Minibinder design against a tail assembly chaperone

The target is a tail assembly chaperone, or possibly one domain of it.

Target sequence: MSDLTPAQALGQPIDITLADGSTAGLRYSFRSLALLEQRFGSVTGIQNAIDQSGDGAAFGPLMDLIGAGLVGKQGGFTALVRHRVDAAGARTVEEIVYKRSSDGQELGDLLAPQFINEYADAMQTSLIGAFGTGSSGNDGAPVTTASPGLT

Starting binder sequence: SREIRRILFAVFFAIFIARFQIRNLRRNPDPESESRIDRLIGHLRFFLELLRQLRREFPSDEDSEEIQEQIETIIELIIELRELKRELRERRNQ

Here is the predicted structure of the unmutated complex.
């Protein structure tokens, strides 16, 4: 960590291990966060999905978080829209599917539950990296001065 | 303020992931659990300081209530993690 190059300190991908033994580079940008906002619509929608999972694993929302961090050249995944009929059979819904560009496998088949703690740690580290963290690498800090008066 | 909202959205995901990590630590503790807790506290402290900086620099911003809510949430999560670490230490010593 302390011997990272400046480019590495500015948001280098964090490798995660997939179920087939390969690795993928996890990196968040504000564009990744925009993809997640599109998927979930709001922060309340994400919280409701987790709460409805109960004591089970919340892999759906977690897969979307991991997938958004893997989209692009560095992660090697592509996000695709797929249309599905909802559980009641009443209407078509859109969902985002993440596929590995090299072979077309879906991310859901490539995540290994036994690595879930490592995935979560990598996501946290990558979110911090999106702000250019490191003792000297905080380049993305807000720079706008607030209005001097209260309204 | 768009920049502030982007930061708040990122912190929301950090909180979401932290809640998932806490649930997983409670349900499936392993020999690495204490070190995972320490690392997660460090991550949450980073976001706490970022939010405190935003609060100091933009005290009258329209997002100030959400900044304060996220600060309070992160503090609660750090307290919960410290309690969980104590519980795991007690269990190991039995």
């Amino acid at each position: 960590m302390s011997d990272l190059t400046p480019a590495q300190a500015l948001g280098q991908p964090i490798d995660i291990t997939l179920a087939d033994g390969s690795t993928a580079g996890l990196r968040y940008s504000f564009r990744s966060l925009a993809l997640l906002e599109q998927r979930f619509g709001s922060v309340t929608g994400i919280q409701n999905a987790i709460d409805q999972s109960g004591d089970g694993a919340a892999f759906g929302p977690l897969m979307d978080l991991i997938g958004a961090g893997l989209v692009g050249k560095q992660g090697g995944f592509t996000a695709l829209v797929r249309h599905r009929v909802d559980a009641a059979g009443a209407r078509t819904v859109e969902e985002i599917v993440y596929k590995r560009s090299s072979d077309g496998q879906e991310l859901g088949d490539l995540l290994a539950p036994q690595f879930i703690n490592e995935y979560a740690d990598a996501m946290q580290t990558s979110l911090i990296g999106a702000f250019g963290t490191g003792s000297s690498g905080n380049d993305g800090a807000p720079v706008t001065t607030a209005s001097p008066g209260l309204t | 303020s768009r920049e502030i909202r982007r930061i708040l959205f990122a912190v929301f995901f950090a909180i979401f992931i932290a809640r998932f990590q806490i649930r997983n630590l409670r349900r499936n503790p392993d020999p690495e659990s204490e070190s995972r807790i320490d690392r997660l506290i460090g991550h949450l402290r980073f976001f706490l300081e970022l939010l405190r900086q935003l609060r100091r620099e933009f005290p009258s911003d329209e997002d100030s209530e959400e900044i304060q809510e996220q600060i309070e949430t992160i503090i609660e999560l750090i307290i919960e993690l410290r309690e969980l670490k104590r519980e795991l230490r007690e269990r190991r010593n039995q």

All structures and binding effects described here come from prediction, and none has been measured.

1. The mutant E3V, F20L, H43R is predicted to bind more weakly than the starting design, which serves as the reference. In binder helix 1, Val3 only grazes target Phe30, and Leu20 keeps target Ile116 but lacks the phenyl ring's reach to Leu62. In helix 2, Arg43 adds a salt bridge to target Asp121 and a hydrogen bond to Thr125. The binder moves, however, and its Gln21 and Arg27 lose hydrogen bonds. The new polar contacts apparently cannot offset these losses.

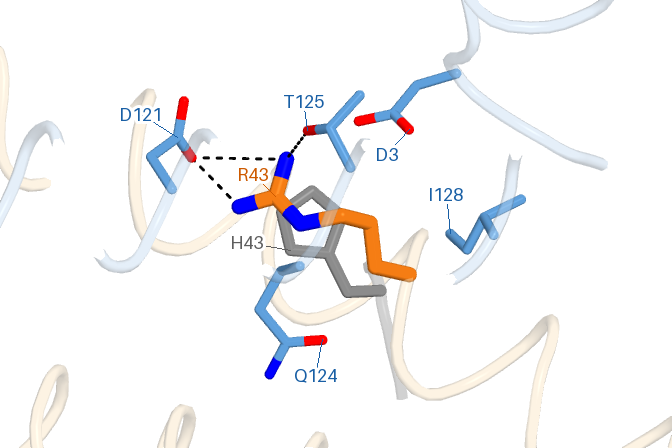
H43R beside target Asp121, Gln124, Thr125 and Ile128, with the old side chain gray, the new one orange and target residues blue. Dashes in these pictures mark polar contacts in a single prediction; the text counts only contacts that most of the models share.

2. With F16M, F46W and E57Y, predicted binding is essentially unchanged, and the reference stays. Binder Phe16 sits among target Ile46, Ile50, Pro61 and Leu65, of which methionine retains only Ile50. Trp46 extends from target Ile128 to Phe131, though neighboring binder Phe47 loses Phe131, and Tyr57 makes no lasting contact. Gains such as a salt bridge from binder Arg6 to target Glu37 may balance the thinner packing.

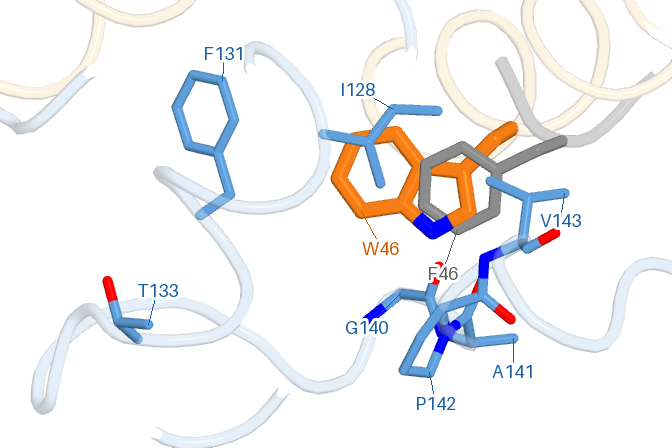
F46W near target Ile128 and Phe131.

3. R23V with H43N is predicted to weaken binding. Binder position 23 is marginal with either side chain, and Asn43 meets target Gln124 and Ile128 just as histidine does. The swapped residues' own contacts therefore explain little. The binder does resettle, and its Gln21 again loses the hydrogen bond to target Gln124, which may contribute.

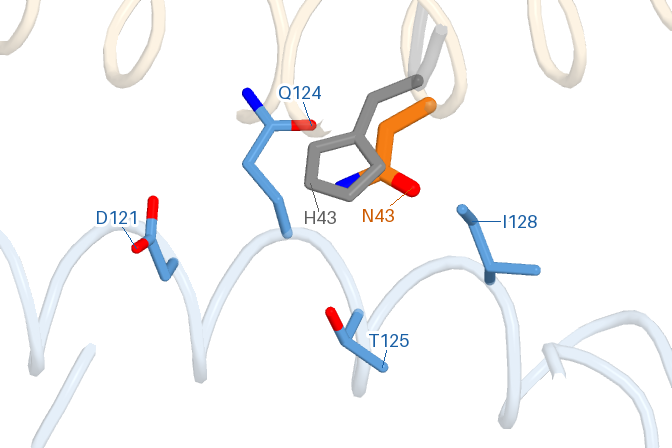
H43N with target Asp121, Gln124, Thr125 and Ile128.

4. Predicted affinity is lower for I17V, R23N, F58Y. Binder Ile17 lies against target Ala120, Met123 and Gln124 and reaches Leu65, which valine, one carbon shorter, no longer touches. Asn23 gives up the arginine's faint contacts, and position 58, in a binder loop, has no steady target partner before or after. Poorer filling near target Leu65 is one possible cause.

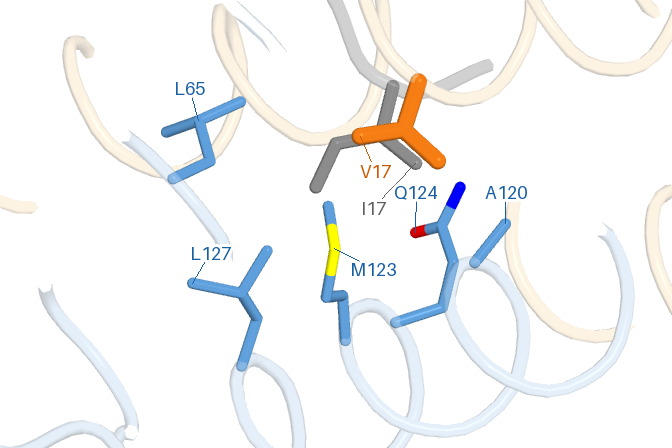
I17V among target Leu65, Ala120, Met123 and Gln124.

5. Combining E3F, F12A and I17V leaves predicted binding about the same, so the starting design remains the reference. Val17 again misses target Leu65, so that loss need not be costly in every setting. Phe3 gains a nonpolar contact with target Phe30, and binder Phe9 picks up Ile46. Ala12 still touches target Val43 and Ile46, suggesting that helix 1 passes close enough here for a methyl group to serve.

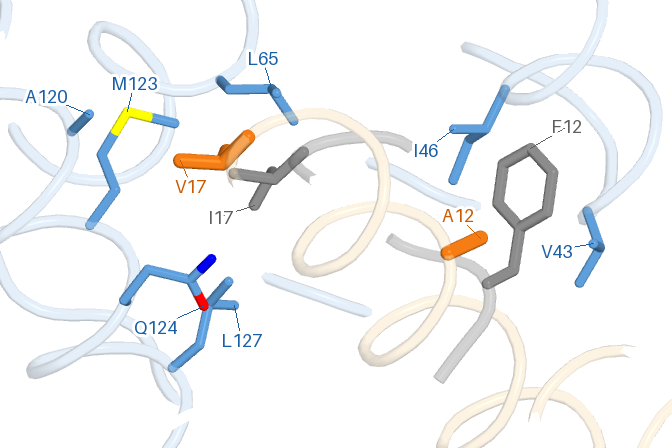
I17V and F12A with target Val43, Ile46, Leu65, Ala120, Met123 and Gln124.

6. For Q21R with F58Y, the predicted effect is negative. Arg21 keeps the glutamine's contact with target Ala120 and hydrogen bond to Gln124, and adds a salt bridge to Asp121, while Tyr58 stays off the target. The contacts do not account for the decline. Binder Arg39 already pairs with Asp121, so another positive charge may add little, but the loop swap could equally be responsible.

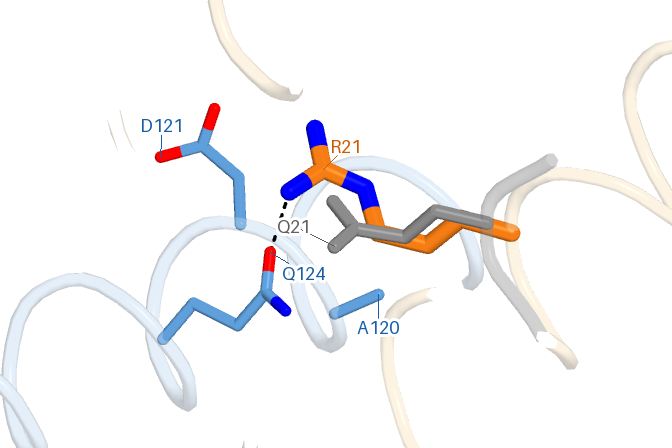
Q21R facing target Ala120, Asp121 and Gln124.

7. I7V and S60N make no appreciable difference to predicted binding and are not kept. Shortening binder Ile7 loosens its hold on target Phe131, and loop position 60 has no steady contact in either form. As the binder shifts, its Phe9 gains target Ser42 and Ile46 while its Arg27 leaves Asp55, plausibly an even trade.

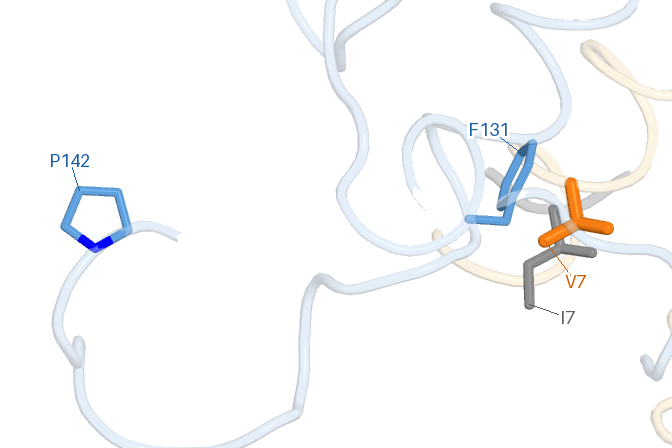
I7V next to target Phe131.

8. The mutant A14V, I17F, Q21R is predicted to bind much more weakly. Binder Ala14 lies close enough for its backbone to hydrogen-bond to target Gln124, and that bond disappears with valine. Phe17, despite its size, loses target Leu65. Arg21 again pairs with target Asp121 and also bonds to the Asn117 backbone. Added bulk at 14 and 17 probably disturbs the close fit between the helices, though neither swap is tested alone.

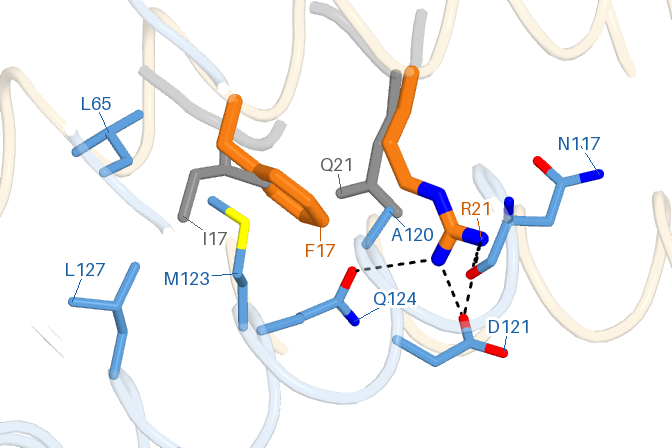
I17F and Q21R with target Leu65, Asn117, Ala120, Asp121, Met123 and Gln124.

9. Predicted binding is sharply reduced by A18L, R36M and F58L. Binder Arg36, in helix 2, rests on target Asn117 and forms a salt bridge with Glu118, whereas methionine merely brushes Asp121. Leu18 remains marginal at target Gln124, and Leu58 has no target partner. A nonpolar side chain seems a poor match for this acidic patch, although the other swaps could also affect the binder's own packing.

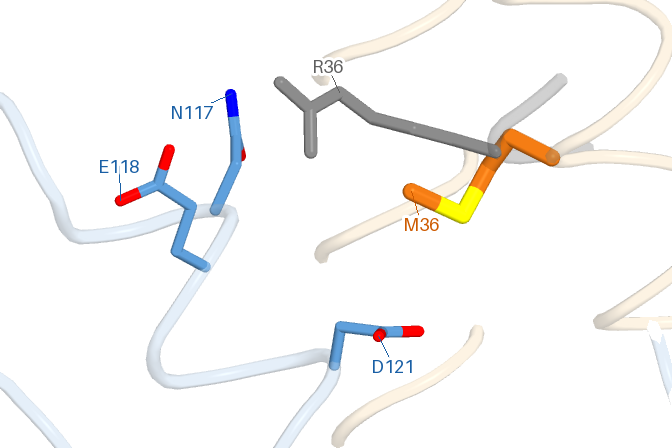
R36M near target Asn117, Glu118 and Asp121.

10. F13W, A14L and I17M together have a strongly negative predicted effect. Binder Phe13 occupies a hydrophobic pocket formed by target Leu36, Ile46 and Leu65. Tryptophan trades Ile46 for Tyr28, Leu33 and Leu127, and Met17 trades target Leu65 for Leu62. Leu14, like valine earlier, loses the backbone hydrogen bond to target Gln124. The binder is displaced and its Arg36 parts from target Glu118, consistent with an overfilled interface.

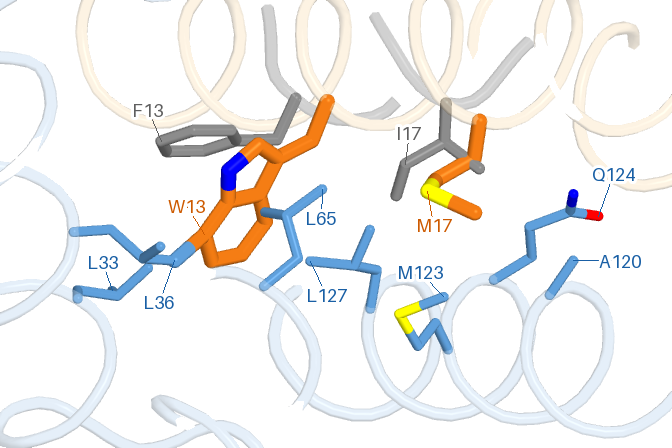
F13W and I17M among target Leu33, Leu36, Leu65, Met123, Gln124 and Leu127.

11. Predicted affinity is far lower with A10E and F13W. Here Trp13 keeps the phenylalanine's partners and adds target Phe40, while Glu10 puts a carboxylate between target Leu33 and Phe131. Binder Gln21 also loses its bond to target Gln124. Burying a charge among nonpolar residues is usually expensive, and the indole may be too large, so either swap could be at fault.

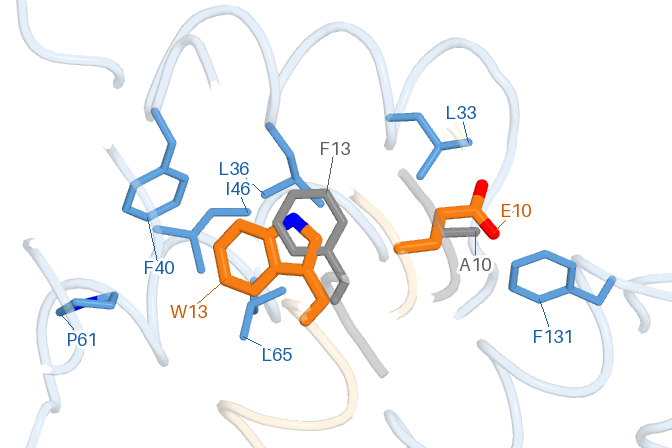
F13W and A10E with target Leu33, Leu36, Phe40, Ile46, Leu65 and Phe131.

12. The mutant F12A, F13L is predicted to bind more tightly and becomes the reference. Leu13 retains target Leu36, Ile46 and Leu65 and adds Phe40, while Ala12 keeps Val43 and Ile46. The binder reseats, bringing its Phe9 onto target Ser42 and Ile46 and its Arg19 onto Ile50. Smaller side chains seem to let helix 1 settle more snugly. F12A was part of a neutral mutant earlier, but the different companions prevent crediting F13L alone.

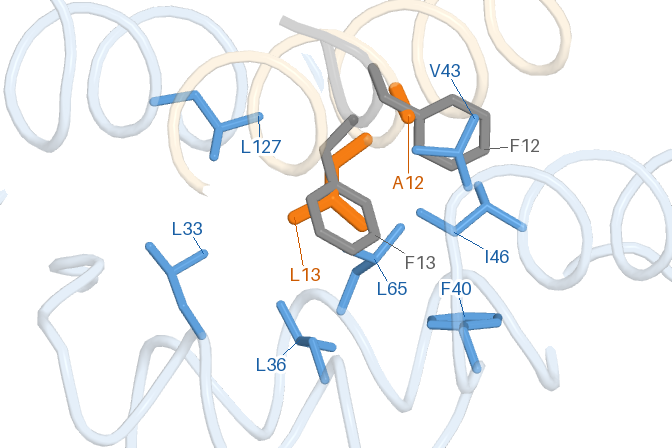
F13L and F12A against target Leu36, Phe40, Val43, Ile46 and Leu65.

13. I17W, N24L and R27Y are predicted to weaken binding greatly relative to the new reference. Trp17 keeps the isoleucine's partners and adds target Leu62. Leu24 exchanges a hydrogen bond to target Asn117 for contact with Ile116, and Tyr27 loses a light touch on the target loop at Asp55 and Gly56. Binder Gln21 also loses its bond to target Gln124. Crowding at 17 and lost polar pairing are both plausible causes.

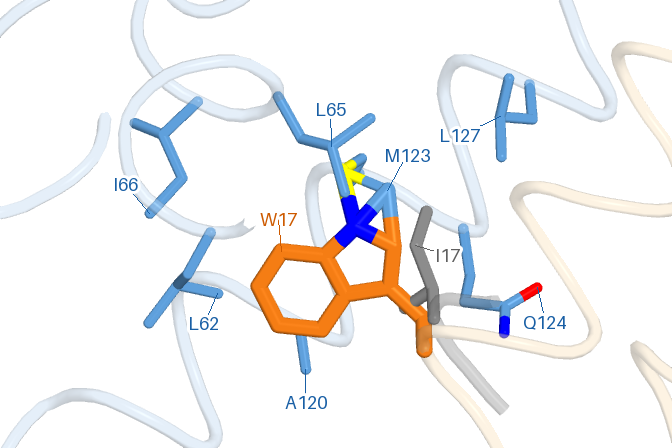
I17W surrounded by target Leu62, Leu65, Ala120, Met123 and Gln124.

14. With F9E, R19I and R23L, predicted binding is heavily reduced. Binder Phe9 covers target Leu36, Glu37, Ser42 and Ile46, and glutamate replaces that packing with a negative charge beside Glu37. Ile19 hardly reaches target Ile50, and Leu23 cannot make the arginine's hydrogen bonds to the backbone of target Ser53 and Gly54. Binder Leu13 and Phe16 lose hydrophobic partners too, suggesting that repulsion and lost anchors together unseat helix 1.

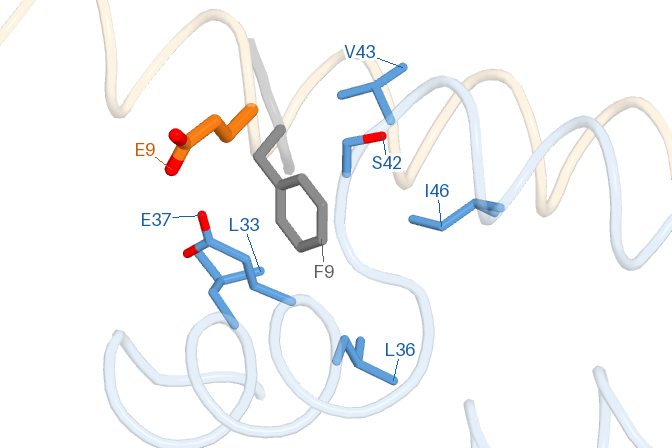
F9E beside target Leu36, Glu37, Ser42 and Ile46.

15. Predicted affinity is higher for L8V, R19K, R36H, and all three swaps are carried forward into the reference. Lys19 stays on target Ile50 and adds a salt bridge to Asp51. His36 keeps target Asn117 and replaces the Glu118 salt bridge with a hydrogen bond to Asp121, while position 8 remains marginal at target Val43. Binder Phe20 gains target Ile50 and Phe59, although binder Ile17 loses Leu65 and Gln21 its bond to Gln124. The gain cannot be assigned to one swap, but the Glu118 bridge is evidently dispensable here, perhaps because histidine, unlike methionine, finds another polar partner.

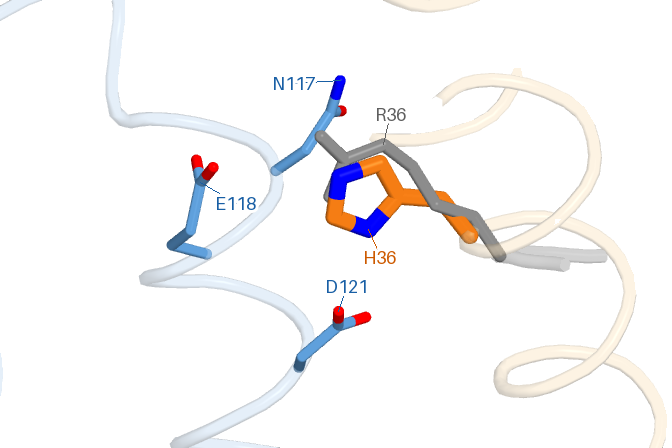
R36H with target Asn117, Glu118 and Asp121.

16. Predicted binding holds roughly level with N24F, F46W and L54V, and the reference is retained. Phe24 keeps target Ile116 but cannot hydrogen-bond to Asn117. Trp46 keeps target Ile128 but this time lacks Phe131, and position 54 stays clear of the target. A new hydrogen bond from binder His43 to target Thr125 may partly compensate. Larger aromatics bring no evident benefit at these sites.

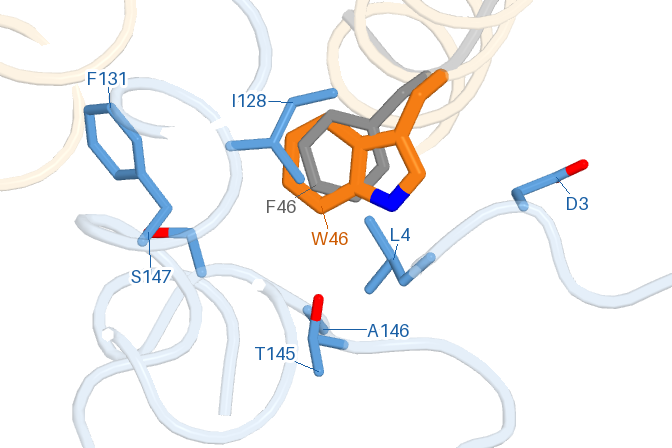
F46W alongside target Ile128 and Phe131.

17. A12I with E66V is predicted to bind far more weakly. Ile12 touches the same target residues as alanine, Val43 and Ile46. In binder helix 3, Glu66 lies against target Val43 and hydrogen-bonds to Gln47, and valine does neither. The binder moves, its Phe16 losing target Ile46 and Ala49 and its Lys19 losing Asp51. Since phenylalanine is accommodated at 12 in the starting design, size alone is an unlikely explanation. Isoleucine's branching near the backbone, the loss of Glu66, or both may be responsible.

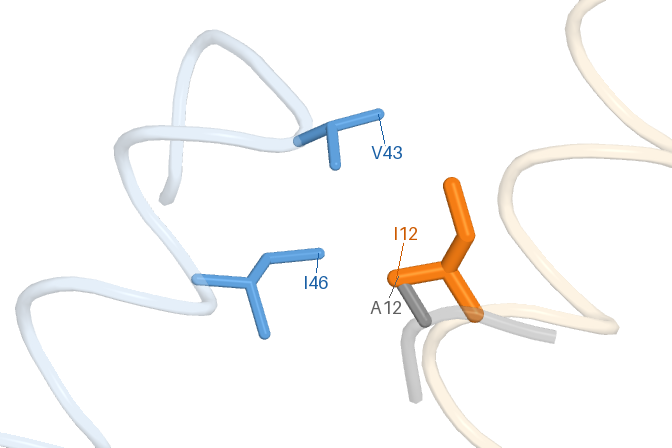
A12I against target Val43 and Ile46.

The best design overall is mutant 15, which carries L8V, F12A, F13L, R19K and R36H. It is predicted to bind much more tightly than the starting design, and its interface is modelled with confidence.

Final binder sequence: SREIRRIVFAVALAIFIAKFQIRNLRRNPDPESESHIDRLIGHLRFFLELLRQLRREFPSDEDSEEIQEQIETIIELIIELRELKRELRERRNQ

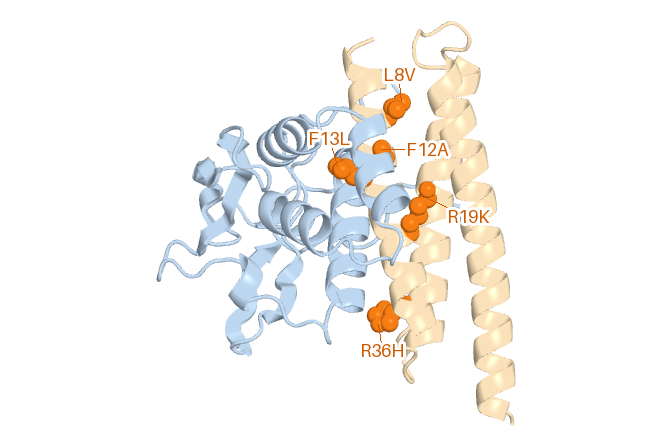
The final complex, with the target pale blue, the binder pale orange and side chains that differ from the start shown as orange spheres.

The predictions favor a closely fitted hydrophobic face on binder helix 1. Phe9 and Leu13 cover the target surface around Leu36 and Ile46, Phe16 and Phe20 the region around Ile50 and Leu62, and Ile17 lies against Ala120, Met123 and Gln124. Alanine suits binder positions 10, 12 and 14, where the helix appears to run close to the target. From helix 2, Phe46, Phe47 and Leu50 gather around target Phe131, with the two rings also meeting Ile128.

Around this core, the predictions favor polar side chains with specific partners: binder Lys19 with target Asp51, Arg23 and Arg27 with the target stretch from Ile50 to Gly56, Glu66 with target Gln47, and Gln21, His36 and Arg39 with target Asp121. They disfavor glutamate at binder 9 or 10, tryptophan at 13, larger residues at 14 or 17, and nonpolar replacements at 23, 36 or 66, although each was tested only alongside other swaps. An extra salt bridge or a bigger ring does not reliably improve predicted binding, and how well helix 1 seats appears to matter more.